The target was a DUF1330 domain-containing protein from Pseudomonadota.

Target sequence: MTAYLIVYRETPVTDPEAIAEYSRRNQENAPASQAQFSVVPRVVYGKAEGLEGPTPDGVVMLEFPTVEAARGWYESEAYQQAIPFRLKAAKWRVVLVEGLG

Starting antibody Fv, with its heavy chain (HC) and light chain (LC) each numbered sequentially: VH: EVQLEQSGAELMKPGASVKISCKATGYDITKDFMEWIKQRPGHSLEWIGEILAKNGLKYYNEKVKGKVTFTADASSNTAYMQLSSLTSEDSAVYYCARNFDGYDYWGQGTTLTVSS VL: DIELTQSPATLSVTPGDSVSLSCRASQSVYKGLHWYQQKSHESPRLLIKYVTTLESGIPSRFSGSGSGTDFTLSINSVETEDFGVYFCQQGFGPPYTFGGGTKLDIK

The two are predicted to dock like this:
């Protein structure tokens, strides 16, 4: 079952150095993450419009072949090491959701 | 070989300030977070905060905001923690630790005693 | 703040026994949970990082398990050098926090 990890940045970035370090670490890890978890970025801060409720400051959507792959990526040591920088930089909502196929 | 060597024990009066040093050998302190941890007798470990000097990042536990200041000196490979307005509640052992996938190297600890 | 509750507070065992130490988080820390050993008059020592990964130089009788909110440190066949206090610590989100510790006493 395809799975999606949808990341909502709920506030503007308040710590640009923290978000830069988070981005740097993700960029370094991207080849390994793609090889191990088959992650496919589908949305990376594309222009967003809040149709109901507040407009998030940004949205990322990552596709995985399974829920297990998505959870594995999120819980990986490399990503867990990066998370504190993201949390220092803004407020977030992150959802893991099962897809149709 | 990574080692963290802290400055010696301190006996201080209430209201004073103290600066604890943490000198690293075997790695560049500016490239990894340096963590600062407090341990009072009979209490658990308490995170004070951290510094990543390369990026100018400093984060403090809200409970110590305004009391603690972190600095680092790249030329001496030494991190510093300054505590101000000392009270008896600041009496503890203070550790520095490197954060590289967990706190993998710790200093030997610095005992601070604040007595009236 | 994410609270970590360790149990039991003290555990007395005979060398050769196998034991399990519990750490419970007040909210999910996913895999951002680490274990330390502190012997009397010493600095803490990292044992296990990210729930299950054994730190280099740590004996294989130590292992970790769990996820989310419930975590366990296991010691197979406790040895006399295992005396001390064991702390869990979450590194998922600031402020980082430690559990209250479990004291392992050997009878």
């Amino acid at each position: 079952m395809t799975a999606y990890l949808i990341v909502y940045r709920e506030t503007p970035v308040t710590d640009p150095e923290a978000i830069a370090e988070y981005s740097r670490r993700n960029q370094e890890n991207a080849p390994a993450s793609q090889a191990q978890f088959s992650v496919v970025p589908r949305v990376v801060y594309g222009k967003a419009e809040g149709l109901e409720g507040p407009t998030p400051d940004g949205v990322v959507m990552l596709e995985f072949p399974t829920v297990e792959a998505a959870r594995g990526w999120y819980e990986s040591e490399a990503y867990q090491q990066a998370i504190p920088f993201r949390l220092k930089a803004a407020k977030w909502r992150v959802v893991l959701v099962e897809g149709l196929g | 070989e990574v080692q963290l060597e802290q400055s010696g024990a301190e006996l201080m009066k209430p209201g004073a300030s103290v600066k604890i040093s943490c000198k690293a050998t075997g790695y560049d302190i500016t490239k990894d977070f340096m963590e600062w941890i407090k341990q009072r007798p009979g209490h658990s470990l308490e995170w004070i905060g951290e510094i990543l000097a390369k990026n100018g990042l400093k984060y403090y536990n809200e409970k110590v905001k305004g009391k603690v200041t972190f600095t680092a000196d790249a030329s001496s490979n030494t991190a510093y923690m300054q505590l101000s307005s000392l009270t008896s509640e600041d009496s503890a052992v203070y550790y520095c630790a490197r954060n590289f996938d967990g706190y993998d190297y710790w200093g030997q600890g610095t005992t601070l005693t604040v007595s009236s | 703040d994410i609270e970590l509750t360790q149990s039991p507070a003290t555990l007395s065992v005979t060398p050769g026994d196998s034991v399990s130490l519990s750490c419970r988080a007040s909210q999910s820390v996913y895999k951002g949970l680490h274990w330390y050993q502190q012997k009397s008059h010493e600095s803490p020592r990292l044992l296990i990082k990210y729930v299950t990964t054994l730190e280099s130089g740590i004996p294989s009788r130590f292992s970790g398990s769990g996820s989310g909110t419930d975590f366990t440190l296991s010691i197979n066949s406790v040895e006399t050098e295992d005396f001390g206090v064991y702390f869990c610590q979450q590194g998922f989100g600031p402020p980082y926090t430690f559990g209250g510790g479990t004291k392992l006493d050997i009878k």

All structures and binding outcomes here were predicted by computation, not measured.

## Variant 1: HC Asp101 to tyrosine

The first mutation put tyrosine in place of HC Asp101, a CDR-H3 residue that hydrogen-bonded to target Gln81. Predicted binding was greatly improved, and this variant became the running best. The tyrosine gave up the hydrogen bond and lay against target Glu77 and Gln81. It probably helped both by covering more surface and by removing a negative charge near the target glutamate.

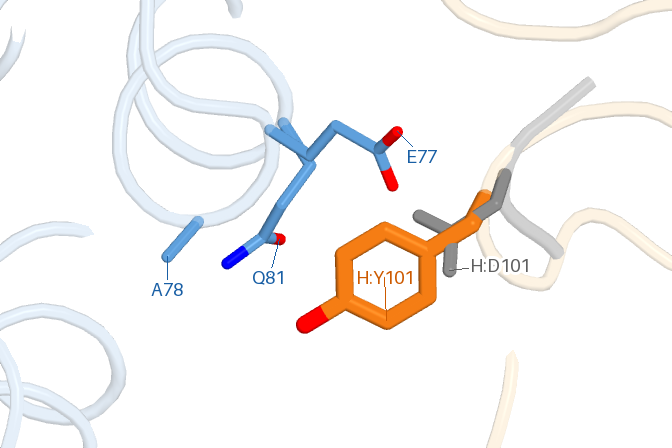
HC Asp101 (gray) and its tyrosine replacement (orange), with target Glu77, Ala78 and Gln81 (blue). These views use one predicted model apiece and draw its polar contacts as dashes; the description keeps to bonds found in a majority of the models.

## Variant 2: LC Tyr30 to isoleucine

In CDR-L1, isoleucine went in place of LC Tyr30, which had rested on target Tyr74. The variant ranked better and was carried forward. Isoleucine kept that contact and also reached target Gln80, while LC Tyr50 gained contact with target Gln81. The compact, branched side chain may have let the light chain settle more snugly.

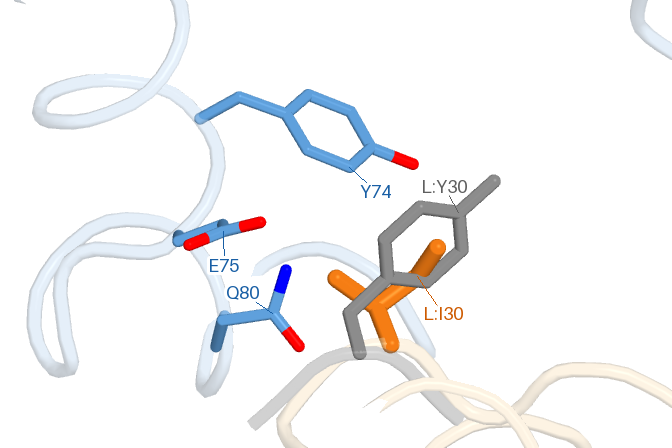
Isoleucine in place of LC Tyr30, beside target Tyr74, Glu75 and Gln80.

## Variant 3: LC Phe92 to arginine

LC Phe92 in CDR-L3 sat against target Ile83 and Leu87. With arginine in its place, predicted binding was reduced, so phenylalanine stayed. The arginine hydrogen-bonded to target Tyr74 but left the two aliphatic residues. LC Ile30 and Lys31 also lost their packing against target Gln80, as did HC Tyr59 against target Asp15. A new polar bond apparently could not repay the loss of hydrophobic contact.

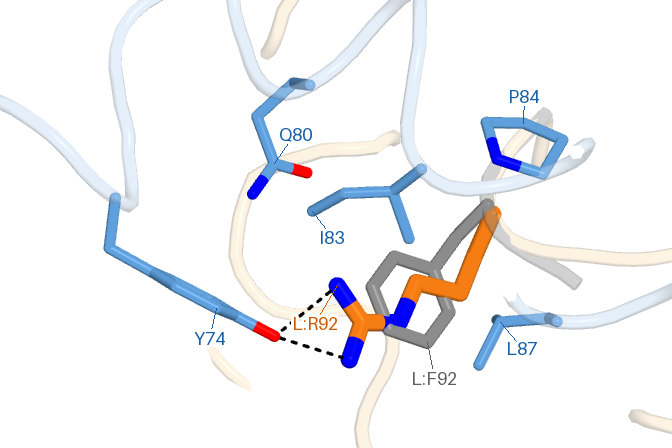
Arginine in place of LC Phe92, among target Tyr74, Gln80, Ile83, Pro84 and Leu87.

## Variant 4: HC Lys54 to arginine

Next came arginine in place of HC Lys54, a CDR-H2 residue lying near the like charge of target Arg24. The mutation was predicted to be beneficial and joined the running best. The positive charges remained close, but the new arginine formed a salt bridge with target Glu21 and leaned against target Arg24. Its longer reach and flat guanidinium group likely allowed contacts that offset the repulsion.

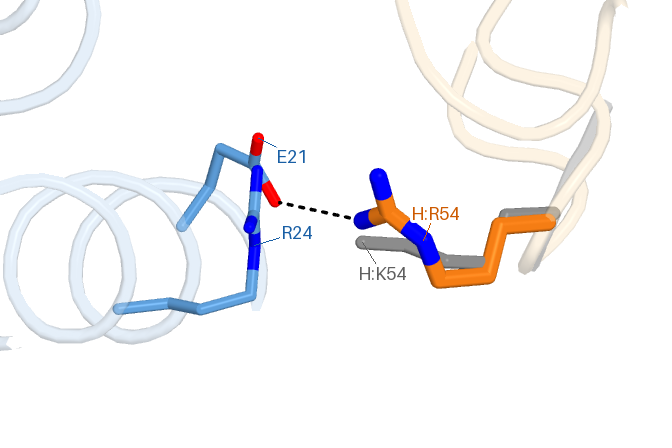
Arginine in place of HC Lys54, with target Glu21 and Arg24.

## Variant 5: LC Lys31 to leucine

Leucine was tried in place of LC Lys31, which contacted target Glu75 and Gln80 from CDR-L1 and made a backbone hydrogen bond to the latter. This variant ranked far worse and was dropped. Leucine kept only the Glu75 contact. LC Ile30 also came away from target Gln80, and LC Thr53 no longer packed against target Glu77. A flexible, positive side chain seemed better suited to this acidic, polar stretch than a branched hydrocarbon.

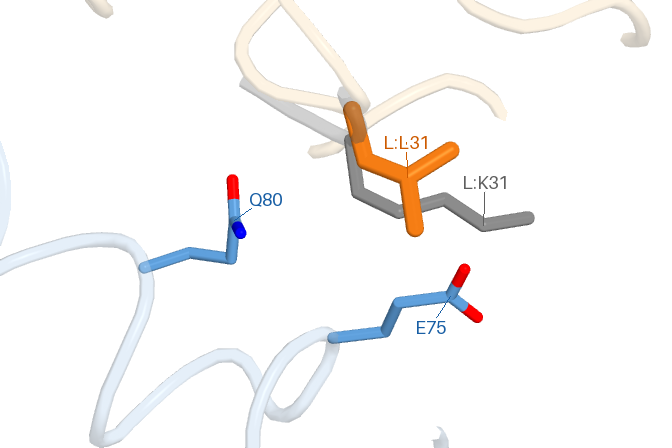
Leucine in place of LC Lys31, next to target Glu75 and Gln80.

## Variant 6: LC Thr53 to proline

LC Thr53 in CDR-L2 lay against target Glu77 and hydrogen-bonded to it. Proline in its place was predicted to be deleterious, leaving the running best as it was. The proline only grazed the glutamate. With neither a hydroxyl nor a backbone NH, it had no donor to offer a carboxylate, which probably explained the decline.

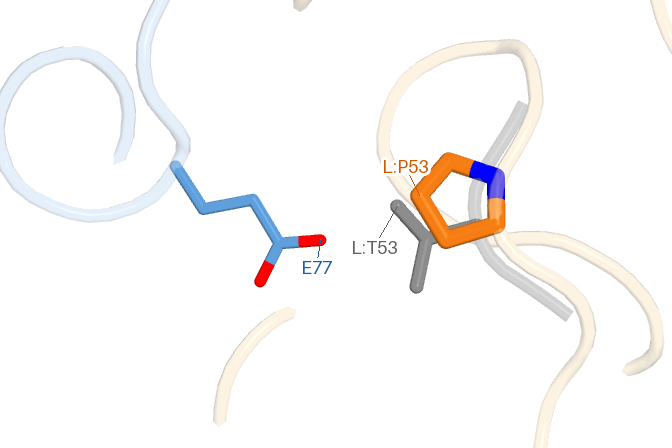
Proline in place of LC Thr53, with target Glu77.

## Variant 7: LC Gly91 to phenylalanine

This variant carried phenylalanine in place of LC Gly91, a CDR-L3 residue in only glancing contact with target Pro84. Predicted binding was sharply reduced, and glycine was retained. The ring did pack against that proline, so the contacts alone did not explain the result. Crowding, or a loop shape that depended on glycine, may have been responsible.

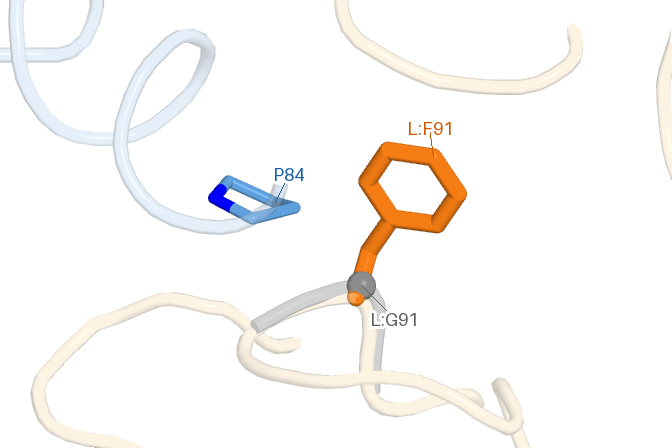
Phenylalanine in place of LC Gly91, beside target Pro84.

## Variant 8: HC Tyr101 to serine

Back in CDR-H3, serine went in place of HC Tyr101, which covered target Glu77 and Gln81. It ranked far worse than the running best and was discarded. Serine hydrogen-bonded to target Gln81, and HC Phe100 added a backbone hydrogen bond to the same residue. However, the ring's packing disappeared, along with that of LC Lys31 on target Gln80 and LC Thr53 on target Glu77. Since neutral serine and acidic aspartate both fell well short of tyrosine, surface coverage seemed to matter here beyond simply removing a charge.

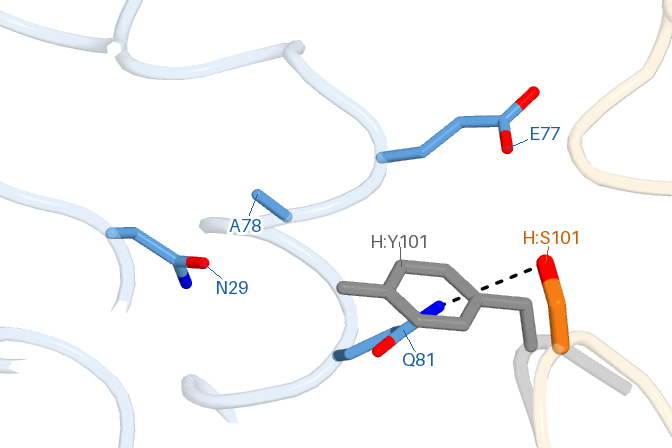
Serine in place of HC Tyr101, with target Asn29, Glu77, Ala78 and Gln81.

## Variant 9: LC Pro94 to phenylalanine

LC Pro94 in CDR-L3 touched target Pro84 and Lys88. With phenylalanine in its place, predicted binding was improved, giving a new running best. The ring kept both contacts and added target Phe85, which HC Tyr59 now reached as well. LC Gly32 regained a backbone hydrogen bond to target Gln80, while the salt bridge from HC Glu50 to target Lys88 was lost. The larger aromatic cluster plausibly outweighed that loss.

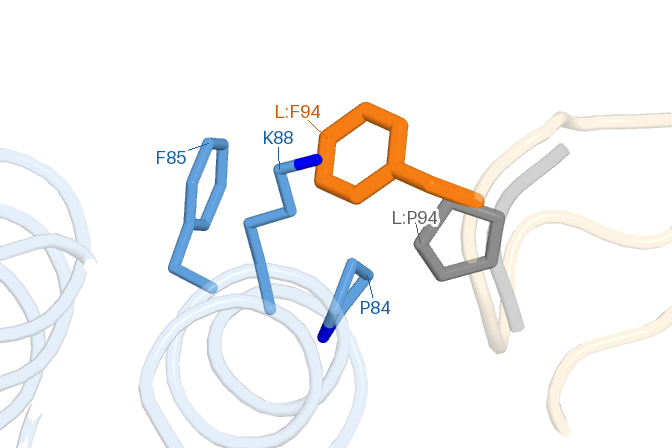
Phenylalanine in place of LC Pro94, alongside target Pro84, Phe85 and Lys88.

## Variant 10: LC Phe92 to tyrosine

Tyrosine was tested in place of LC Phe92, still seated on target Ile83 and Leu87. The mutation was predicted to be neutral and was not kept. Tyrosine contacted the same pair, and its hydroxyl brought no evident gain. Taken with the arginine variant, this suggested that the aromatic ring was what suited this hydrophobic patch.

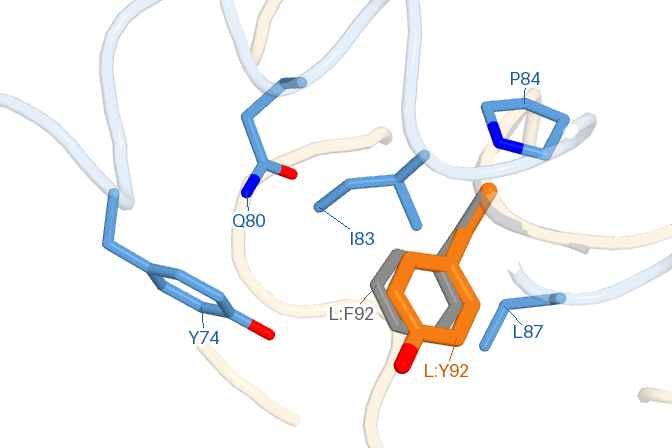
Tyrosine in place of LC Phe92, among target Tyr74, Gln80, Ile83, Pro84 and Leu87.

## Variant 11: LC Tyr96 to arginine

Further along CDR-L3, arginine went in place of LC Tyr96, which rested on target Pro84. The variant ranked worse, so tyrosine remained. Arginine merely brushed target Pro84 and Phe85. Aromatic rings often pair well with proline, and a flexible, charged side chain was probably a poor substitute on this nonpolar surface.

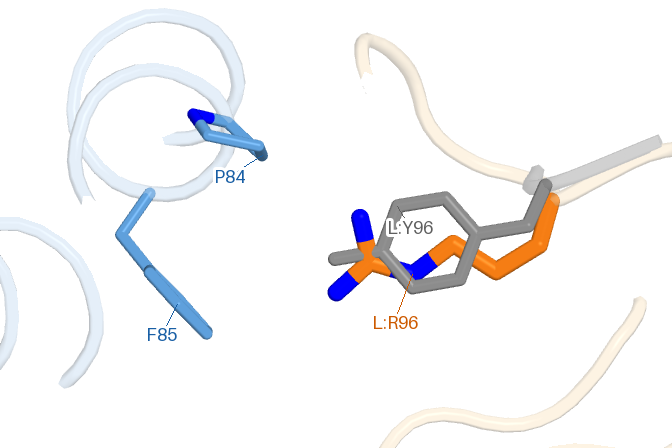
Arginine in place of LC Tyr96, near target Pro84 and Phe85.

## Variant 12: LC Lys49 to arginine

The framework residue LC Lys49 made only marginal contact with target Glu77. With arginine in its place, predicted binding was essentially unchanged, and the running best stood. Arginine packed against the glutamate and formed a salt bridge with it. Meanwhile, LC Thr53 lost its packing there, and LC Gly32 lost its backbone hydrogen bond to target Gln80. The gains and losses may have cancelled out.

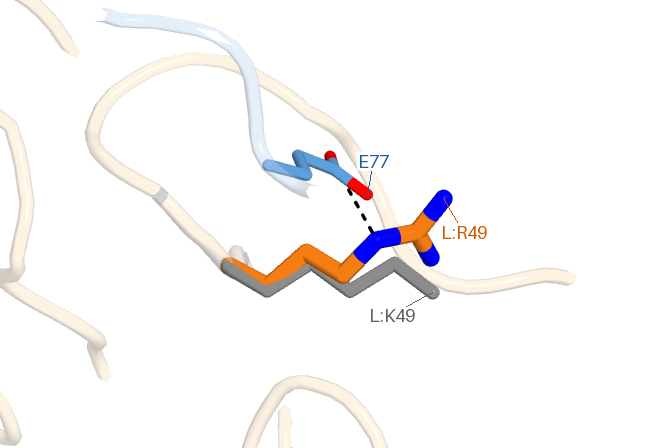
Arginine in place of LC Lys49, with target Glu77.

## Variant 13: LC Gly32 to leucine

Leucine was put in place of LC Gly32, a CDR-L1 residue with a backbone hydrogen bond to target Gln80. The mutation was predicted to be strongly deleterious and was rejected. Leucine contacted target Gln80 and Ile83, and LC Lys31 gained a salt bridge to target Glu75, but both binder positions lost their backbone hydrogen bonds to Gln80. HC Arg54 and Leu57 also stopped packing against target Arg24 and Glu17, respectively. Losses in both chains suggested that the added bulk had shifted the whole Fv.

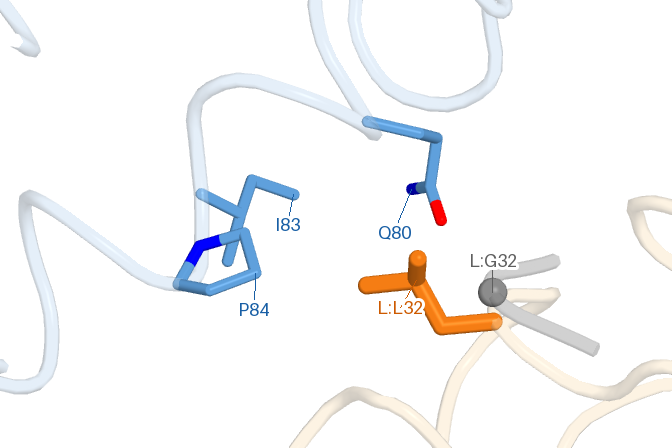
Leucine in place of LC Gly32, beside target Gln80, Ile83 and Pro84.

## Variant 14: HC Phe33 to proline

In CDR-H1, proline went in place of HC Phe33, which lay against target Glu21 and Phe85. The variant ranked about level with the running best and was not adopted. Proline left both residues and scarcely reached target Arg25, and LC Gly32 lost its backbone hydrogen bond to target Gln80. Nearby residues appeared to compensate: HC Leu52 packed against target Glu21, HC Asn55 hydrogen-bonded to it, and HC Leu57 met target Phe85.

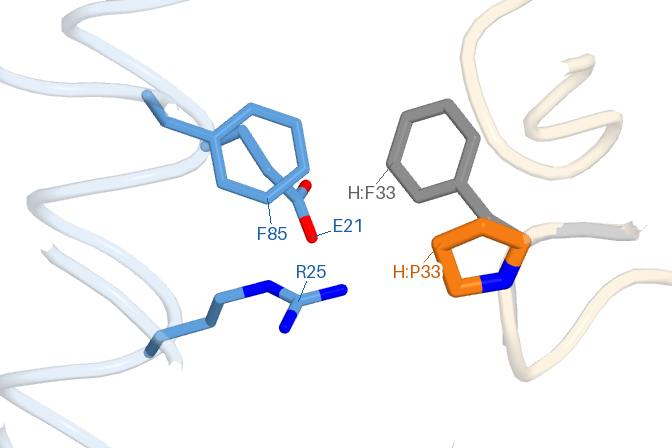
Proline in place of HC Phe33, with target Glu21, Arg25 and Phe85.

## Variant 15: HC Leu57 to histidine

HC Leu57 in CDR-H2 leaned on target Glu17. Predicted binding was reduced with histidine in its place, so leucine was kept. Histidine preserved that contact, but HC Arg54 no longer packed against target Arg24. The more polar ring may have disturbed the loop, although the contacts gave only a partial explanation.

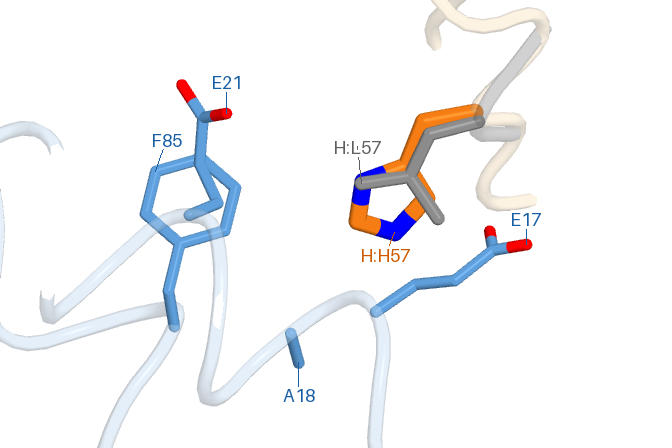
Histidine in place of HC Leu57, near target Glu17, Ala18, Glu21 and Phe85.

## The overall best and what the predictions favored

The overall best was variant 9, which combined tyrosine in place of HC Asp101, arginine in place of HC Lys54, isoleucine in place of LC Tyr30 and phenylalanine in place of LC Pro94. It ranked far better than the starting Fv, and its interface was predicted with confidence.

Final sequence: VH: EVQLEQSGAELMKPGASVKISCKATGYDITKDFMEWIKQRPGHSLEWIGEILARNGLKYYNEKVKGKVTFTADASSNTAYMQLSSLTSEDSAVYYCARNFYGYDYWGQGTTLTVSS VL: DIELTQSPATLSVTPGDSVSLSCRASQSVIKGLHWYQQKSHESPRLLIKYVTTLESGIPSRFSGSGSGTDFTLSINSVETEDFGVYFCQQGFGFPYTFGGGTKLDIK

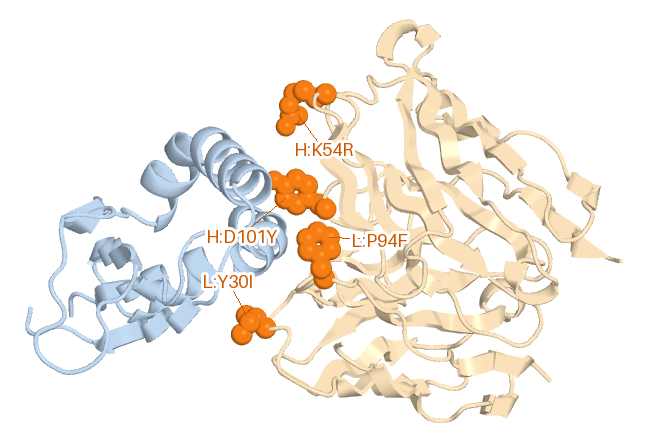
The whole final complex, with the target in pale blue, the binder in pale orange and the mutated side chains as orange spheres.

The predictions favored aromatic side chains over the helical target surface formed by Ile83, Pro84, Phe85, Leu87 and Lys88. LC Phe92, Phe94 and Tyr96 supplied them together with HC Tyr59, and tyrosine served about equally well at LC position 92. Over target Glu77 and Gln81, a large ring at HC position 101 was strongly preferred to the small hydrogen-bonding residues tried.

Around target Gln80, the favored arrangement was a compact hydrophobic residue at LC position 30, followed by lysine and glycine with their backbone hydrogen bonds intact. Target Glu77 was suited by a hydrogen-bond donor at LC position 53. In CDR-H2, the predictions preferred arginine at HC position 54 to reach target Glu21, and leucine over histidine at HC position 57.

The changes to avoid, by these predictions, were bulky residues in place of LC Gly32 or Gly91, arginine on the hydrophobic patch, and nonpolar replacements for LC Lys31 or Thr53. A new hydrogen bond or salt bridge brought no predicted gain in the variants where it came at the cost of existing packing.